# Mutating a minibinder against a DUF4174 protein

The target is a DUF4174 domain-containing protein from Rhodobacterales, possibly just one domain of it: MKNFTKIVLACGAALSALTLSQAQAADRVGEALAPDMATLERYRWQARPVLIFAPSPEDPSYRAATAQLAALRDGLAERDIVVLVDTDPDAGGALRDRLGAEGFEMLLVGKDGGVKMRAGEVIAPETLFATIDRMPMRQREMQE

The starting binder has 74 residues: GEIEIDVIIIDDDTVLVNVEGVTRRYNVLKKEFEDLLKELYEKHPKSKVTIKDLRTKKTKTLTIELEAFLSLFL

Backbone model:
């Protein structure tokens, strides 16, 4: 019973608009996973986490994945997608350890907290959207 | 605790759900069904769901974890 927090999906993008006019800040998508975050319970029933684990911030797959997602921010927001990233394996992130993530990994997690997709390569945003749009819960959301 | 949940699929969008002896009809595309699934998970997350599909003449019964059942809809 841990549905206390509504996720603010625009946090990263809104902060970029307020504090910086730098191209790199405007191209960023994703909130850093706090190392002590061990569960996704705060997102249950509120959002669909897309998790990206990478060996470094310079990882080519990480950079490609975040660039592709940044190009489609409206589609992310429409589907309540929150992008959560961990590019520092040395920080000992609890969720990284719990999921056993190694190297580059990308996951889609549903509003029920279930892992819907998991890959060791970039998952195209079109694939994420198609997977979500087939869900009865998503179909109900689109009719509101 | 764990409870037994019985689901009977009547047609593509309609199910009968029995929880602790009480049967109710749901449309799986409506908020009431989504709210039921959330409540069952919140109160009885380790429960089993037994599914019988009446849409076919070769009725099969399947029992799965509640989490697996939720992933069909959420």
């Amino acid at each position: 019973m841990k549905n206390f927090t509504k996720i603010v999906l625009a946090c990263g993008a809104a902060l970029s608009a307020l504090t910086l006019s730098q191209a790199q800040a405007a191209d960023r998508v994703g909130e850093a996973l706090a190392p002590d975050m061990a569960t996704l319970e705060r997102y249950r029933w509120q959002a669909r986490p897309v998790l990206i684990f990478a060996p470094s911030p310079e990882d080519p797959s990480y950079r490609a994945a975040t660039a592709q997602l940044a190009a489609l921010r409206d589609g992310l927001a429409e589907r309540d997608i929150v992008v959560l990233v961990d590019t520092d394996p040395d920080a000992g992130g609890a969720l990284r350890d719990r999921l056993g993530a190694e190297g580059f990994e990308m996951l889609l997690v549903g509003k029920d907290g279930g892992v819907k997709m998991r890959a060791g390569e970039v998952i195209a945003p079109e694939t994420l959207f198609a997977t979500i749009d087939r869900m009865p819960m998503r179909q109900r959301e689109m009719q509101e | 605790g764990e409870i037994e949940i019985d689901v009977i699929i009547i047609d593509d969008d309609t199910v009968l759900v029995n929880v602790e002896g009480v049967t109710r009809r749901y449309n799986v595309l409506k908020k009431e069904f989504e709210d039921l699934l959330k409540e069952l998970y919140e109160k009885h997350p380790k429960s089993k769901v037994t599914i019988k599909d009446l849409r076919t003449k070769k009725t099969k019964t399947l029992t799965i974890e509640l989490e697996a059942f939720l992933s069909l809809f959420l």

The site includes target loop residues R44, W45 and D112 and a target helix carrying P136, M137 and R140. The binder meets it mainly through two helices and its last residue. Every verdict on binding comes from computed assessments of predicted structures, with nothing measured. Each mutant is made from, and compared with, the baseline: the best binder so far.

## 1. V22E

Problem: Does V22E bring about stronger binding than the baseline's?

Solution: No, predicted binding is about the same, and the baseline stays. Neither valine nor glutamate at this position in the binder's third strand makes steady contact with the target.

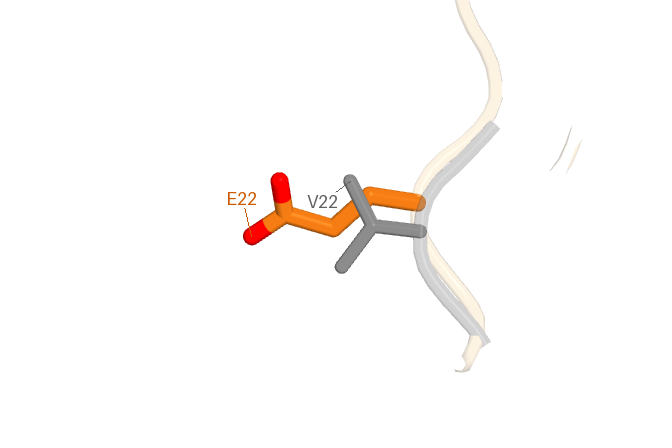
V22E, with the old side chain gray and the new one orange; target residues, blue in close-ups, are too distant to appear. Each close-up shows one of several predicted models, with close polar atoms joined by dashes; the text follows the consensus of the predictions, so the two can differ.

## 2. E42S, K60V, L74Q

Problem: Do E42S, K60V and L74Q improve binding?

Solution: No, predicted binding is far worse. In the baseline, binder E42 hydrogen-bonds to target W45, L74 rests against target W45, D112 and M137, and K60 has no steady partner. The mutant cannot be placed reliably. Shortening residue 42 and making residue 74 polar could both loosen the hold on target W45.

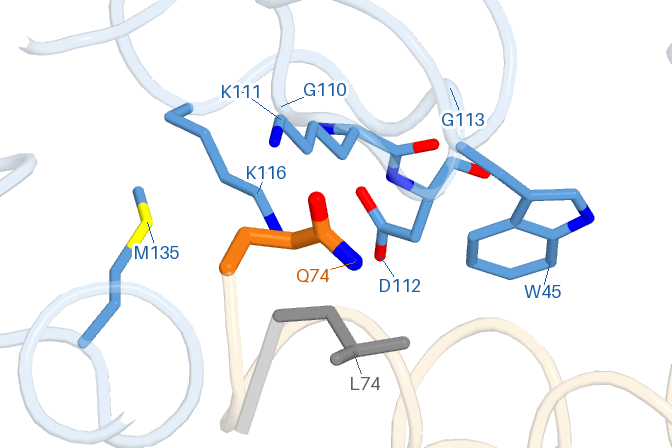
L74Q, overlaid on the baseline pose, near target W45, K111, D112 and M135.

## 3. F73W

Problem: Should I expect F73W to leave binding intact, or change it?

Solution: Expect a change for the worse. Both side chains lie against target P136, and the backbone hydrogen bond to target M137 persists. The contacts do not explain the drop, though the larger ring may fit less comfortably.

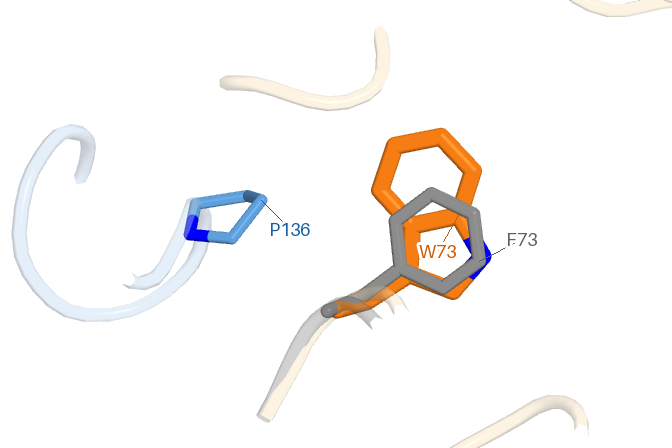
F73W beside target P136.

## 4. E42S, K60V, L62G

Problem: Are E42S, K60V and L62G a good or bad idea for binding?

Solution: A bad idea: predicted binding drops sharply, and no dependable pose emerges. Of the original residues, only E42 has a steady contact, its hydrogen bond to target W45. Serine may be too short to keep it, while glycine at 62 may destabilize a binder strand.

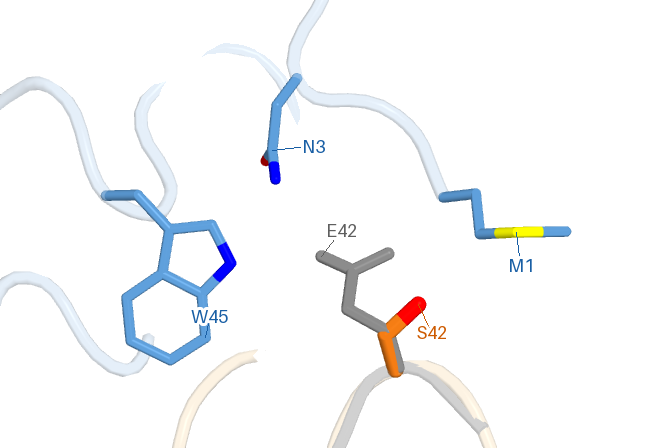
E42S, overlaid on the baseline pose, with target M1, N3 and W45.

## 5. K31Y, E34W, F73Y

Problem: Do K31Y, E34W and F73Y give stronger binding than the baseline's?

Solution: No, modelled binding weakens greatly, and the pose is uncertain. In the baseline, binder K31 grazes target R140, E34 forms a salt bridge with it, and F73 sits on target P136. Tryptophan cannot supply that charge pairing, a plausible cause, although the other mutations may contribute.

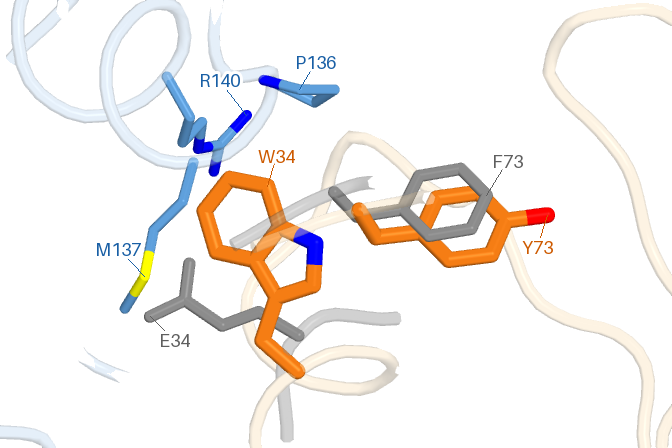
E34W and F73Y with target P136, M137 and R140.

## 6. L29N, E34A

Problem: Do L29N and E34A improve binding?

Solution: No, they make predicted binding much worse, leaving no trustworthy pose. Binder L29 normally covers target P136, while E34 touches target M137 and pairs with target R140. A polar asparagine and a small, uncharged alanine probably suit this target helix poorly.

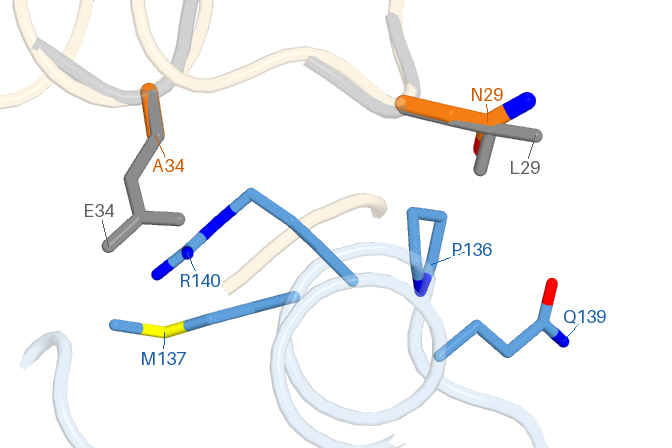
L29N and E34A, overlaid on the baseline pose, with target P136, M137, Q139 and R140.

## 7. L70V, L72V

Problem: Should I expect L70V and L72V to preserve binding, or change it?

Solution: Expect a change for the better; this mutant becomes the baseline. Both positions, in the binder's second helix, only brush the target: 70 stays near target D112 but leaves target W45, and 72 stays near target P136. Binder S71 gains a backbone hydrogen bond to target K116, while L74 loses its packing on target D112. The smaller valines may let the helix settle differently, but neither can be credited alone.

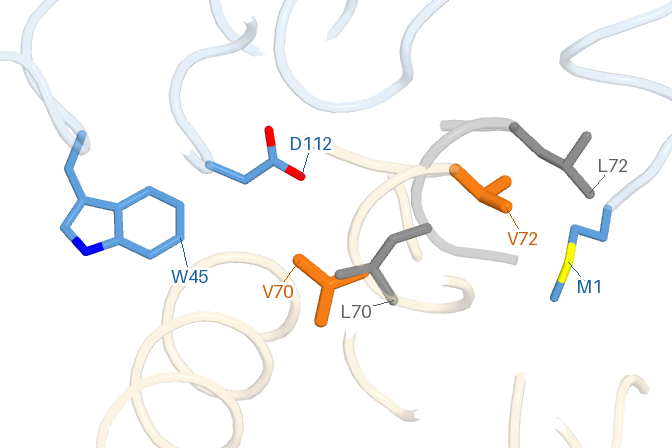
L70V and L72V with target M1, W45 and D112.

## 8. E34I, S71Y

Problem: E34I with S71Y: good idea or bad idea?

Solution: Bad idea; computed binding falls steeply, and the binder's placement is unclear. Isoleucine cannot keep the salt bridge from binder E34 to target R140. Binder S71 hydrogen-bonds to target K116 through both backbone and side chain, an arrangement that bulky tyrosine may disrupt.

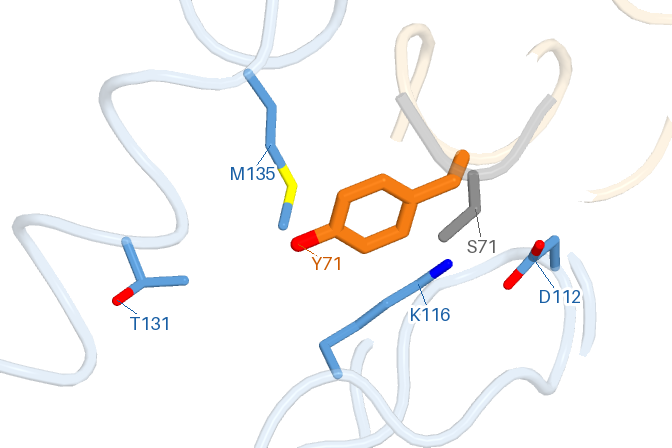
S71Y with target D112, K116, T131 and M135.

## 9. L74F

Problem: Does L74F bring about stronger binding than the baseline's?

Solution: Yes, much stronger binding is predicted, and this mutant is the new baseline. Leucine at the binder's end touches target W45 and M137. Phenylalanine keeps both, adds packing against target K111 and D112, and forms a backbone-to-backbone hydrogen bond with that lysine. Its broad, flat ring probably fills the space beside the target's tryptophan and methionine more completely.

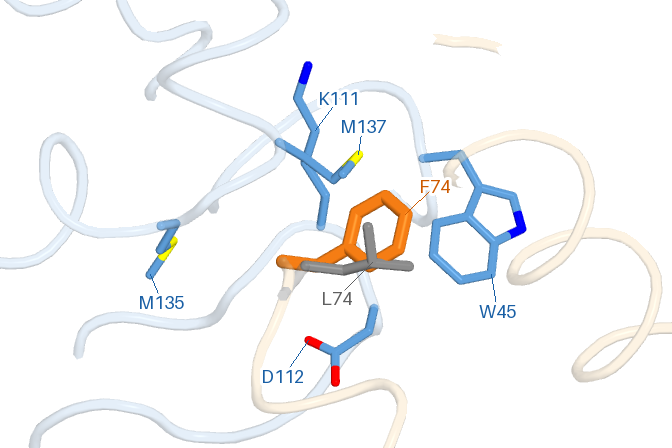
L74F among target W45, K111, D112, M135 and M137.

## 10. E34M

Problem: Does E34M improve binding?

Solution: No, it makes predicted binding worse. Glutamate lies against target M137 and R140 and forms a salt bridge with the arginine. Methionine touches target P136 and M137 instead. This single mutation suggests that nonpolar packing does not repay the loss of the charge pair.

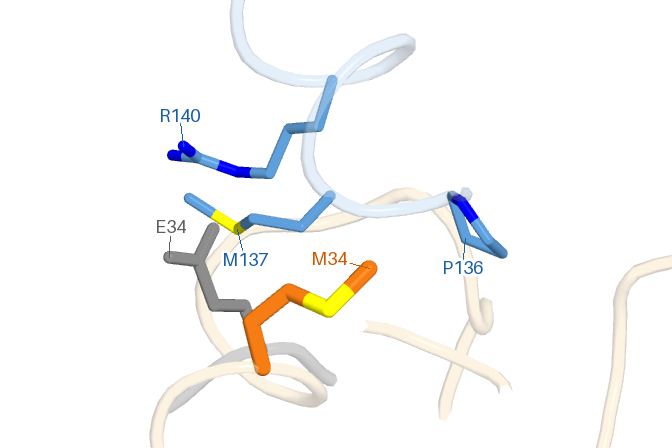
E34M with target P136, M137 and R140.

## 11. L62E

Problem: Should I expect L62E to leave binding intact, or change it?

Solution: Expect it to stay roughly intact; the baseline is unchanged. Neither residue at this binder strand position has a steady target partner. Binder E34 loses its packing against target R140, at no evident cost.

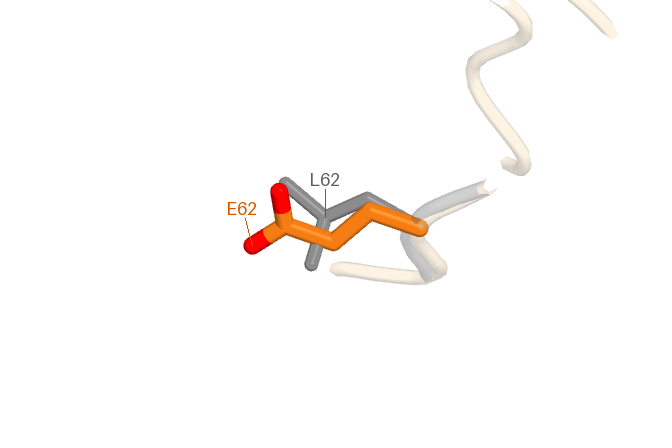
L62E, with no target residue close enough to draw.

## 12. V15L, E67A, V72L

Problem: Are V15L, E67A and V72L a good or bad idea for binding?

Solution: A good idea: predicted affinity rises, and all three enter the baseline. Binder position 15 still lacks steady contact, 72 still skims target P136, and A67 now grazes target D112. Binder F74 loses its packing on target K111. Removing a negative charge near the target's aspartate may help, but these faint contacts do not settle the cause.

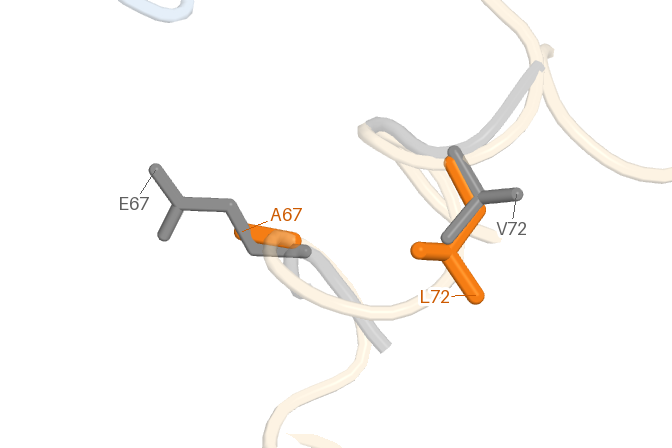
V72L and E67A, with no target residue near enough to show.

## 13. Y41N

Problem: Does Y41N give stronger binding than the baseline's?

Solution: No, predicted binding weakens greatly. Tyrosine, on the binder's first helix, lies against target R44 and W45, whereas asparagine reaches only the tryptophan. The small amide apparently cannot replace a ring that spans both large side chains.

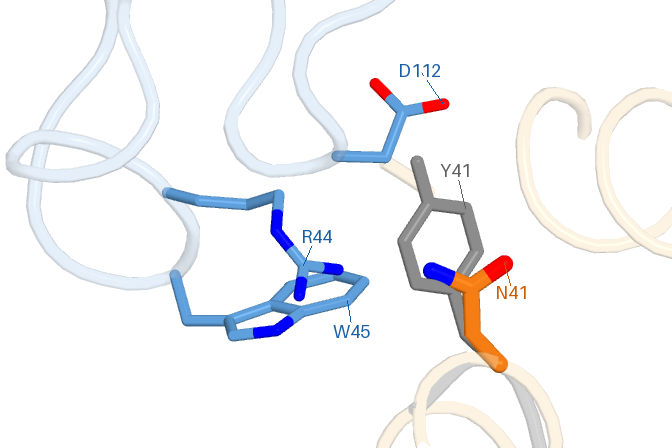
Y41N with target R44, W45 and D112.

## 14. V7I, E42K, V70L

Problem: Do V7I, E42K and V70L improve binding?

Solution: No, modelled binding is worse. Lysine at 42 loses glutamate's hydrogen bond to target W45, and binder S71 loses one to target K116. Position 7 has no steady contact, and 70 brushes target W45 and D112 either way. Lysine's inability to accept a hydrogen bond from tryptophan may matter, but E42K is not isolated here.

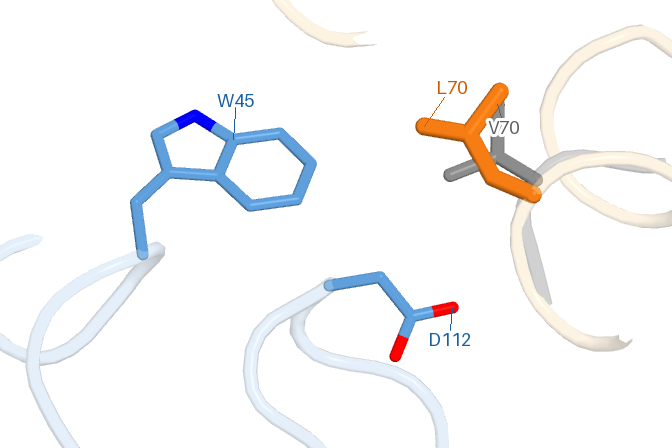
V70L with target W45 and D112.

## 15. E34G, L72P, F74I

Problem: Should I expect E34G, L72P and F74I to preserve binding, or change it?

Solution: Expect a large change for the worse, with no reliable pose. Glycine removes the charge that pairs with target R140, proline may distort the binder's second helix, and isoleucine lacks the ring that meets target W45, D112 and M137. Any of these could contribute.

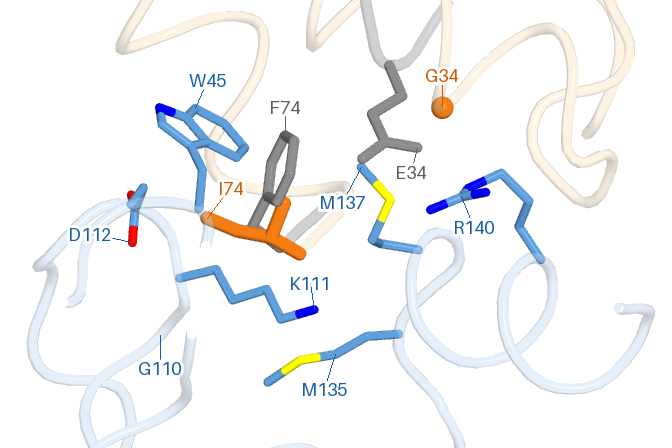
F74I and E34G with target residues including W45, D112, M137 and R140.

## 16. Y26F, Y41N, E42K

Problem: Y26F, Y41N and E42K: good idea or bad idea?

Solution: Bad idea; predicted binding drops heavily. Binder N41 only skims target R44 and W45, K42 loses the hydrogen bond to that tryptophan, and position 26 still has no steady contact. Binder V28, S71 and F74 gain contacts with target P136, D112 and K111 respectively, which apparently cannot compensate. The result agrees with Y41N alone.

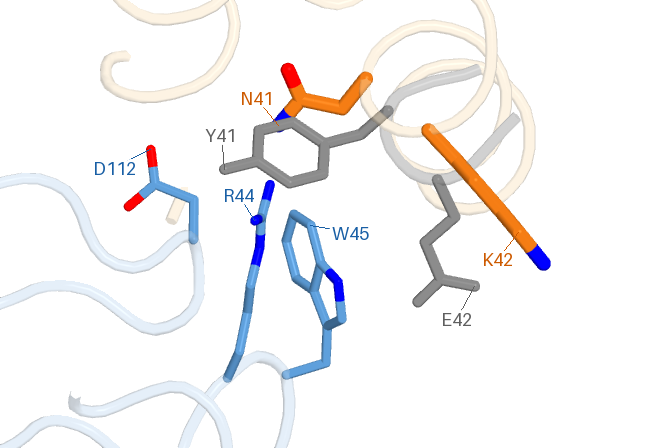
Y41N and E42K with target R44, W45 and D112.

## What the predictions favor

Mutant 12 is the best overall, predicted to bind far better than the start, and carries V15L, E67A, L70V and L74F: GEIEIDVIIIDDDTLLVNVEGVTRRYNVLKKEFEDLLKELYEKHPKSKVTIKDLRTKKTKTLTIELAAFVSLFF

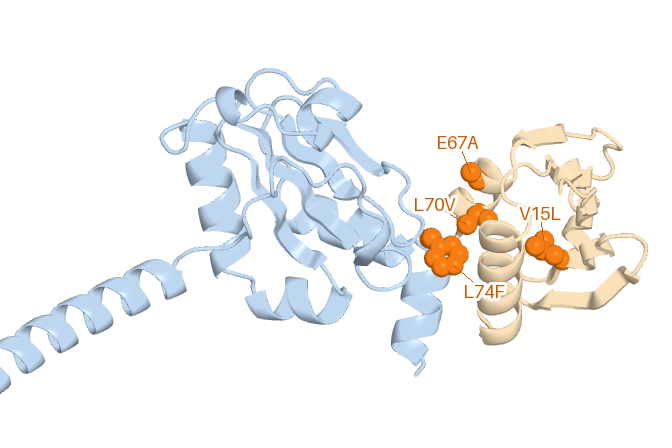
The final complex, with the target pale blue, the binder pale orange and side chains that differ from the start as orange spheres.

The predictions favor aromatic rings around target W45: binder Y41, which also covers target R44, and F74, which also reaches target D112 and M137. They favor glutamate at 34, paired with target R140, and phenylalanine over tryptophan at 73, against target P136.

Evidence from combined mutations is less direct, but supports a hydrogen-bond acceptor such as E42 for target W45, nonpolar L29 on target P136, and small, polar S71 beside target K116. Binder K31 and K38 add packing against target R140 and W45 respectively.

Away from the interface, binder positions 22 and 62 tolerate glutamate. At the interface, the predictions argue against replacing the rings at 41 and 74 with smaller side chains, enlarging 73 to tryptophan, or removing the acid at 34 and probably at 42.